Tuning a minibinder against ribose-5-phosphate isomerase

The starting design is a 94-residue minibinder that lays four strands and their neighboring loops against ribose-5-phosphate isomerase from Bacteria candidate phyla. All structures and binding outcomes here are computed, not measured.

Target sequence: MIYIASDHGGFELKEKIIGFLEHKGILVSNKGPFTYDLNDDYPDYVAPVISKMREDPGSKAIFLCRNGVGVSVLANKFKGIRAALSWNTEHARSSRNDDDSNVLALPSDHLSEEQAFNIVAAWLDTPFSNEERHIRRLEKVKNLEKSAHG

Starting binder: MNLEGLTEEQKEAVKIGLEKVKEFDKKNKENIEVVEYFIGPLLGEDDKPIPNGWKVTFFTKNKKTGKYYIYRVHLKDEELLKTSKIEFTPPLLQ

The two are predicted to dock like this:
Amino acid sequence: MIYIASDHGGFELKEKIIGFLEHKGILVSNKGPFTYDLNDDYPDYVAPVISKMREDPGSKAIFLCRNGVGVSVLANKFKGIRAALSWNTEHARSSRNDDDSNVLALPSDHLSEEQAFNIVAAWLDTPFSNEERHIRRLEKVKNLEKSAHG
Amino acid sequence: MNLEGLTEEQKEAVKIGLEKVKEFDKKNKENIEVVEYFIGPLLGEDDKPIPNGWKVTFFTKNKKTGKYYIYRVHLKDEELLKTSKIEFTPPLLQ
């Protein structure tokens, strides 16, 4: 499953990204917000998606806020989440190819619709490389996650 | 609108969806040009298809203003659950 969520800062771009994916025949699970709410906070939408992802192996999520930093910081606090804050297609591709990113964070204030659509498409279309050096680095990250949490 | 390839249930959902769009945006109903549409299963909280639940998205152009809008309709058993409208700038894929 591909999940998508935001706060108010990413709401409009989120709805357009859903439309873009639907136009490409890609099903996406919208986890909110469903209406614009200037007073909402992204953790309320992002944390439930991460819980769903834990129950859905191989799932991906797209999170949006104004600068993308908040949603990426939050997502990366959870074991097994590799969130990439991407601002162009090449970066998004490399986050998949090199780092097996399973979360794409988008800075809504800094992207046009066209840029966001190209980033999302590149991210979804790029497989992980499975190269030894990439696997080795990810295993080191995974081992540090285990020792860092109480 | 080309409905080829849809099941009868899906064709009905698309037709009802467009009627609901026109009811929702009555002032513009005569100016809605459907450029393309998409239909997919409406998902429950468990992300499984809701029986006879449909999400219908209409990519439209307003014939009077030339502006583009996405209308989205959620239906269950041919009953309206939700309608939304958002203006968009045509992407490279439009």
């Amino acid at each position: 499953m591909i999940y998508i969520a935001s706060d108010h800062g990413g709401f409009e771009l989120k709805e357009k990204i859903i439309g873009f994916l639907e136009h490409k025949g890609i099903l996406v699970s919208n986890k909110g917000p469903f209406t614009y709410d200037l007073n909402d906070d992204y953790p309320d939408y992002v944390a439930p998606v991460i819980s769903k992802m834990r129950e859905d192996p191989g799932s991906k999520a797209i999170f949006l806020c104004r600068n993308g930093v908040g949603v990426s910081v939050l997502a990366n606090k959870f074991k097994g989440i590799r969130a990439a804050l991407s601002w162009n297609t090449e970066h998004a591709r490399s986050s998949r190819n090199d780092d097996d990113s399973n979360v794409l964070a988008l800075p809504s204030d800094h992207l046009s619709e066209e840029q966001a659509f190209n980033i999302v498409a590149a991210w979804l279309d790029t497989p992980f490389s499975n190269e030894e050096r990439h696997i080795r680095r990810l295993e080191k990250v995974k081992n540090l996650e285990k020792s860092a949490h109480g | 609108m080309n409905l080829e390839g849809l099941t009868e249930e899906q064709k009905e959902a698309v037709k009802i969806g467009l009627e609901k769009v026109k009811e929702f945006d009555k002032k513009n109903k005569e100016n809605i040009e459907v450029v393309e549409y998409f239909i997919g299963p409406l998902l429950g909280e468990d992300d499984k298809p809701i029986p006879n639940g449909w999400k219908v998205t209409f990519f439209t152009k307003n014939k009077k203003t030339g502006k583009y809008y996405i209308y989205r309709v959620h239906l269950k058993d041919e009953e309206l659950l939700k309608t939304s409208k958002i203006e968009f700038t045509p992407p490279l894929l439009q």

The binder's strands cross the target helix carrying E15, G19, E22 and H23. One binder loop reaches target L27, S29, K31 and K52, while the binder's tail lies by a second helix at target E113 and F117.

1. What does T89->S do in the tail, where the threonine's backbone hydrogen-bonds to target E113? Prediction: The swap is predicted to be harmless, and the start remains the running best. Serine only grazes E113, suggesting that the original bond matters little here.

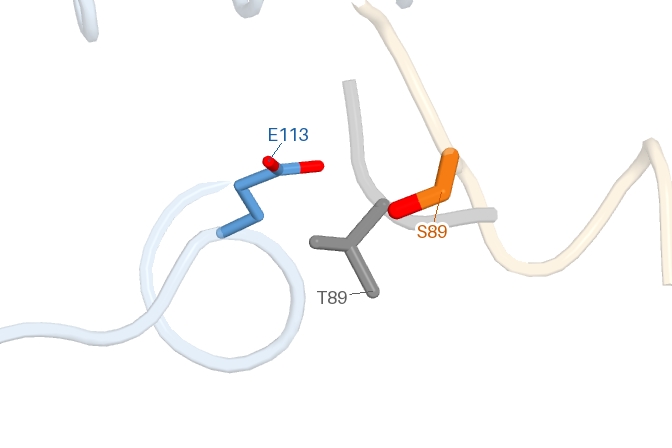
T89->S beside target E113, with the old side chain gray, the new one orange and the target blue. Only one of the repeated predictions is pictured each time, with dashes for its possible hydrogen bonds; the text goes by what most predictions agree on, which may be fewer bonds.

2. How does L43->F/L92->H fare, given that L43 rests on target M1 and L27 while L92 has no steady partner? Prediction: Binding is predicted to stay about level, and neither loop swap is kept. F43 retains both contacts, and H92 stays free. Small gains and losses elsewhere may cancel.

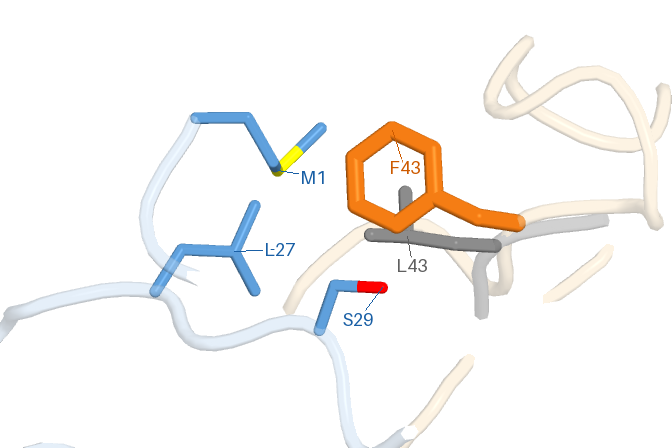
L43->F with target M1, L27 and S29.

3. On the strands, F38 leans on target E22 and K55 forms a salt bridge with it. What follows from F38->T/K55->H? Prediction: This candidate is predicted to impair binding and is dropped. Both new residues hydrogen-bond to E22, but the salt bridge goes, as does packing on target M1, L27 and H23. Either swap could be responsible.

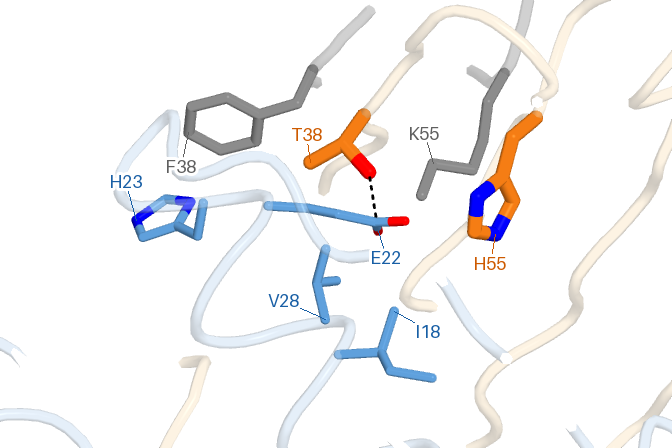
F38->T/K55->H among target I18, E22, H23 and V28.

4. What about T57->Y, replacing a second-strand threonine that touches and hydrogen-bonds to target E22? Prediction: It is predicted to be very harmful, so threonine stays. The binder cannot be placed reliably, perhaps because tyrosine is too large to fit between sheet and helix.

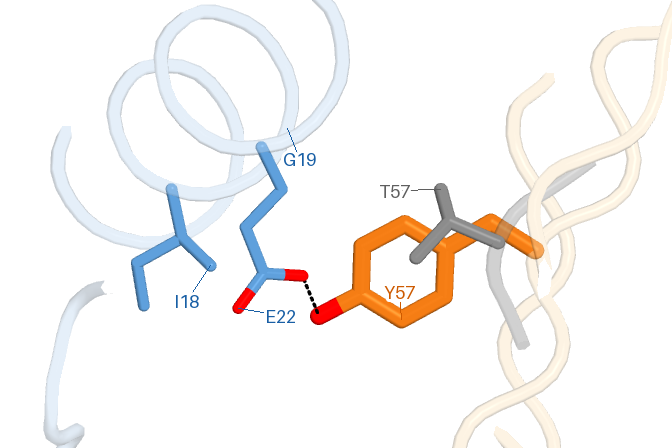
T57->Y facing target I18, G19 and E22.

5. How does F38->I play out, exchanging the ring against target E22 for a branched side chain? Prediction: The swap is predicted to impair binding severely and is discarded. No dependable arrangement of the complex emerges. Isoleucine is also hydrophobic, so the ring's shape probably matters.

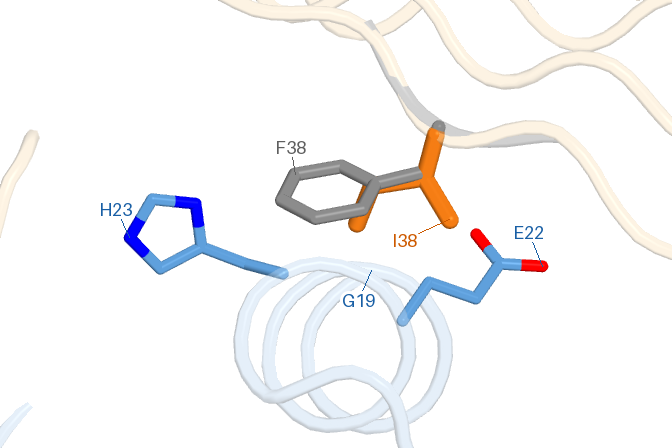
F38->I overlaid on the earlier pose, with target G19, E22 and H23.

6. Tail residue P91 sits against target F117. What does P91->F bring? Prediction: It is predicted to improve binding greatly, and this candidate becomes the running best. F91 contacts target E114 as well as F117. Binder T89 gains a hydrogen bond to target E113, and binder L92 and L93 settle on target H23. A broader side chain and a backbone freed from proline likely help seat the whole tail.

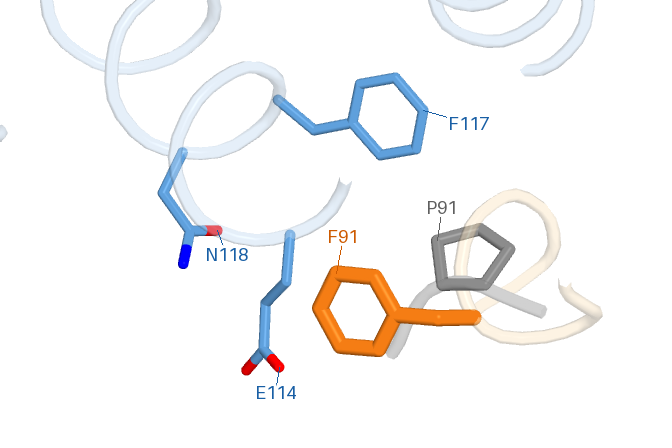
P91->F alongside target E114, F117 and N118.

7. First-strand E36 and tail residue L93 both touch and hydrogen-bond to target H23, the leucine through its backbone. What happens with E36->M/L93->V? Prediction: The pair is predicted to be very harmful and is set aside. M36 touches H23 without a hydrogen bond, V93 has no steady contact, and binder L92 leaves target G19 and H23. A loosened tail is a plausible cause, though neither swap is isolated.

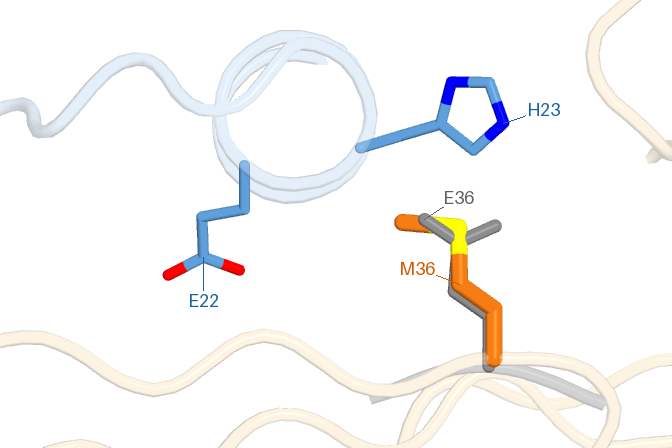
E36->M next to target E22 and H23.

8. What comes of L43->V/L92->P, with L43 on target L27 and L92 now nestled among target G19, F20, H23 and F117? Prediction: This candidate is predicted to impair binding sharply, so both leucines stay. V43 loses steady contact, P92 meets target E114, and binder F91 shifts toward the leucine's former site. Proline may redirect the tail, but lost packing on L27 could also count.

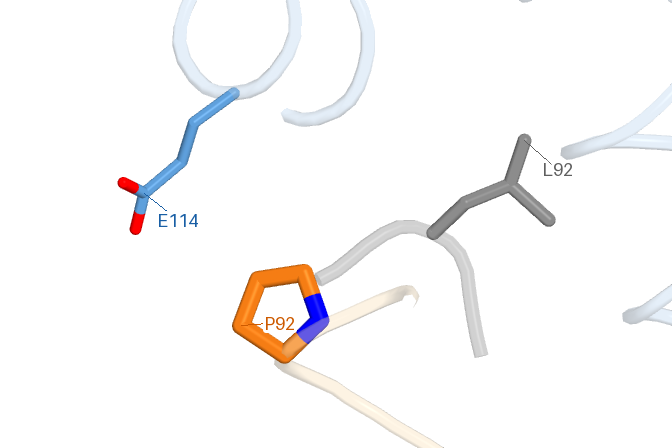
L92->P near target E114, with the old binder overlaid on the new pose.

9. Loop residue D47 hydrogen-bonds to target S29 and pairs with target K31 and K52. Third-strand R72 forms salt bridges with target E15 and E22, bonds to the E15 backbone and touches target I18. How does D47->W/R72->N fare? Prediction: Together the swaps are predicted to be very harmful, and both are dropped. The complex has no trustworthy placement. Removing two sets of salt bridges could explain this, as could tryptophan's bulk.

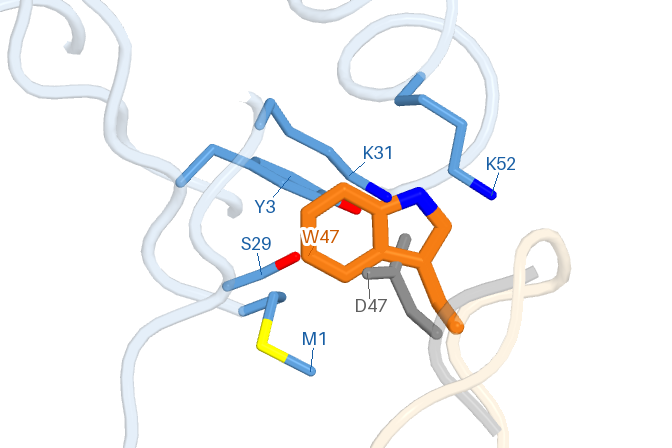
D47->W overlaid on the earlier pose, with target S29, K31 and K52.

10. What does D47->G do alone, removing the side chain that engages target S29, K31 and K52? Prediction: It is predicted to impair binding heavily, and aspartate is retained. Glycine merely brushes target M1, and binder neighbors L43 and E45 lose contacts too. A negative charge between two lysines appears to anchor this loop.

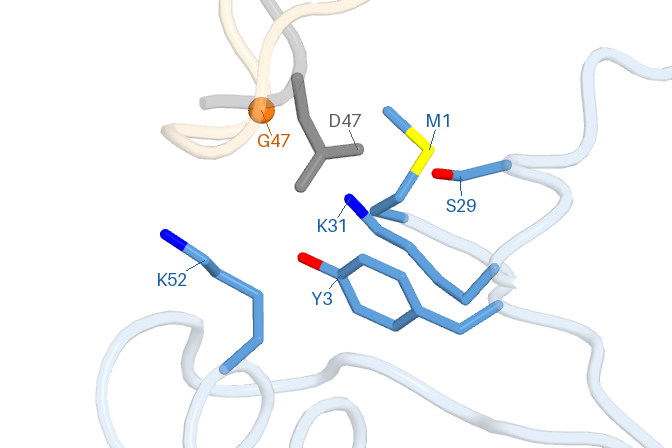
D47->G with target M1, Y3, S29, K31 and K52.

11. Fourth-strand I86 lies against target E12 and K16. What is the effect of I86->W? Prediction: The swap is predicted to be highly harmful and goes no further. Tryptophan rests on target E15 instead, while binder F38 and P41 lose target L27. Despite new hydrogen bonds elsewhere, the large ring may tilt the sheet out of place.

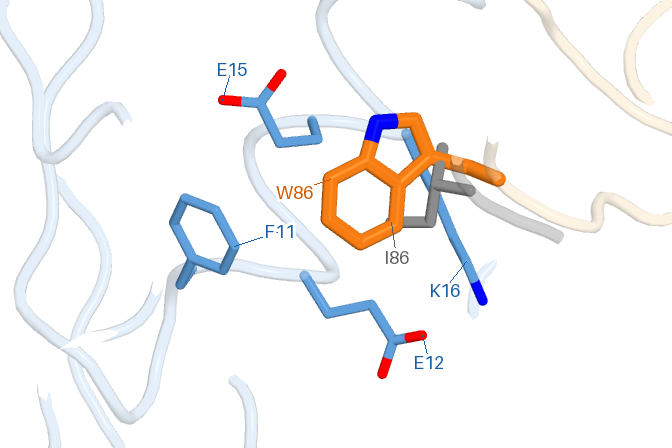
I86->W against target F11, E12, E15 and K16.

12. What if K55->R changes a salt-bridge partner of target E22? Prediction: Arginine is predicted to be harmless, leaving the running best unchanged. It keeps the bridge and adds a hydrogen bond to the backbone of target V28. Lost packing on target G25 and L27 may offset that gain.

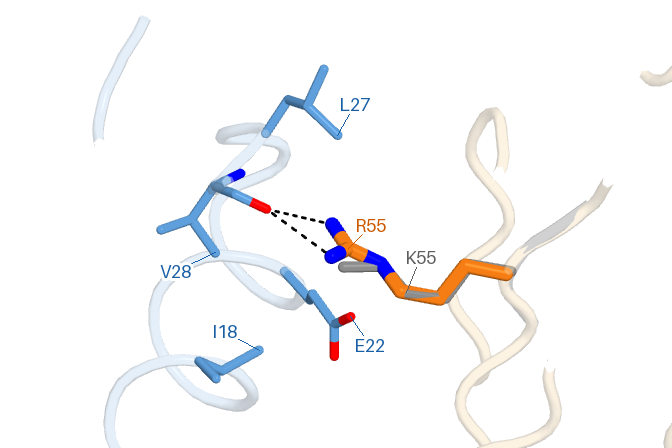
K55->R with target I18, E22, L27 and V28.

13. R72 engages target E15, I18 and E22, while fourth-strand K82 only skims target F34. Where does R72->Y/K82->Q lead? Prediction: The pair is predicted to improve binding, and both swaps join the running best. Y72 lies on target I18 and G19 and hydrogen-bonds to the backbone at E15 and G19, while Q82 has no steady partner. Glycine leaves the helix surface open, which may suit a flat ring, though the credit cannot be divided between the swaps.

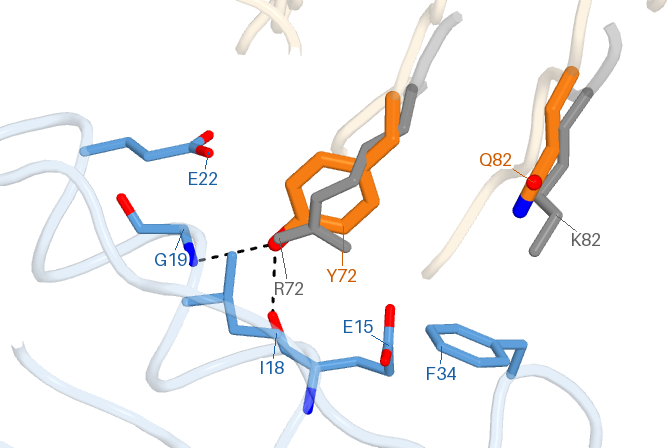
R72->Y/K82->Q with target E15, I18, G19, E22 and F34.

14. How does F38->Y/D47->R turn out, with F38 now covering target E22, G25 and L27, and D47 holding target S29, K31 and K52? Prediction: This candidate is predicted to be very harmful and is not kept. No reliable docking emerges. Arginine probably repels the two lysines, and tyrosine's hydroxyl may add crowding.

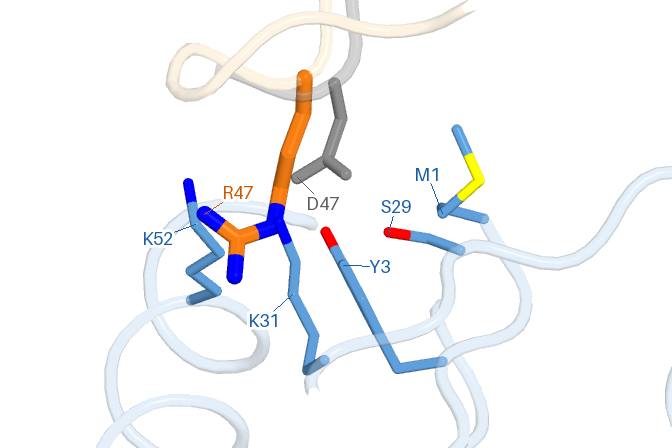
D47->R overlaid on the earlier pose, near target S29, K31 and K52.

15. Fourth-strand E87 makes only glancing contact with target K16. What does E87->W change? Prediction: The swap is predicted to make little difference and is not carried forward. Tryptophan just brushes target K16 and E113, so this position seems peripheral.

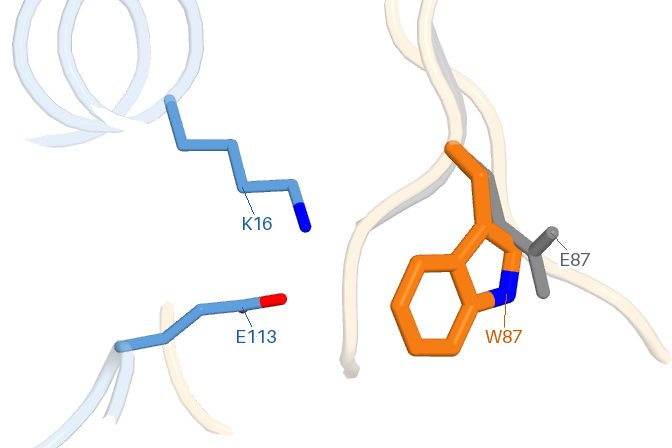
E87->W near target K16 and E113.

16. What happens when E36->Y replaces the glutamate that hydrogen-bonds to target H23? Prediction: It is predicted to be harmless, and the running best stands. Tyrosine lies against H23 and bonds to its backbone, perhaps compensating for the hydrogen bond that binder L93 loses there.

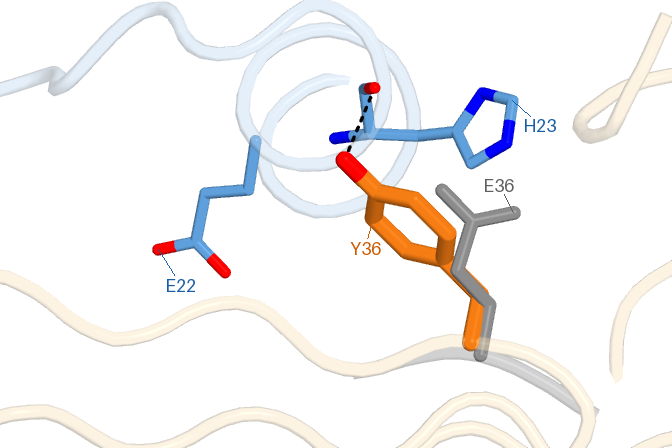
E36->Y beside target E22 and H23.

The best design overall is candidate 13, which carries P91->F/R72->Y/K82->Q. It is predicted to bind far better than the start, with a confidently modelled interface.

Final binder: MNLEGLTEEQKEAVKIGLEKVKEFDKKNKENIEVVEYFIGPLLGEDDKPIPNGWKVTFFTKNKKTGKYYIYYVHLKDEELLQTSKIEFTPFLLQ

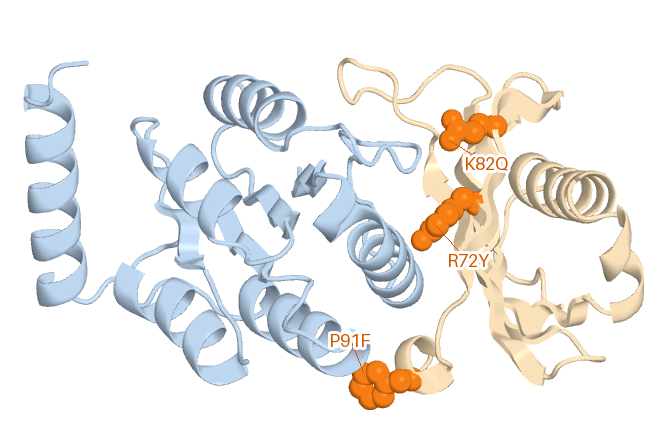
The final complex, with the target pale blue, the binder pale orange and side chains that differ from the start as orange spheres.

The predictions favor a binder that fits closely over the target helix from E12 to H23 and holds on at both sides. On the binder's sheet, that means phenylalanine at 38, a small polar residue at 57, a moderately sized hydrophobic one at 86 and probably a positive charge at 55 for target E22. Tyrosine at 72 is favored, at least alongside glutamine at 82. Position 36 accepts glutamate or tyrosine, both of which hydrogen-bond to target H23.

On one flank, the predictions favor aspartate at binder position 47, between target K31 and K52. On the other, they favor an aromatic ring at 91 against target F117, the clearest single gain, with leucines at 92 and 93 against target H23. They argue against big rings at 57 or 86, beta-branched residues at 38 and loss of the negative charge at 47. Once the tail is seated, proline at 92 and valine at 93 also look risky, though each appears only alongside another swap.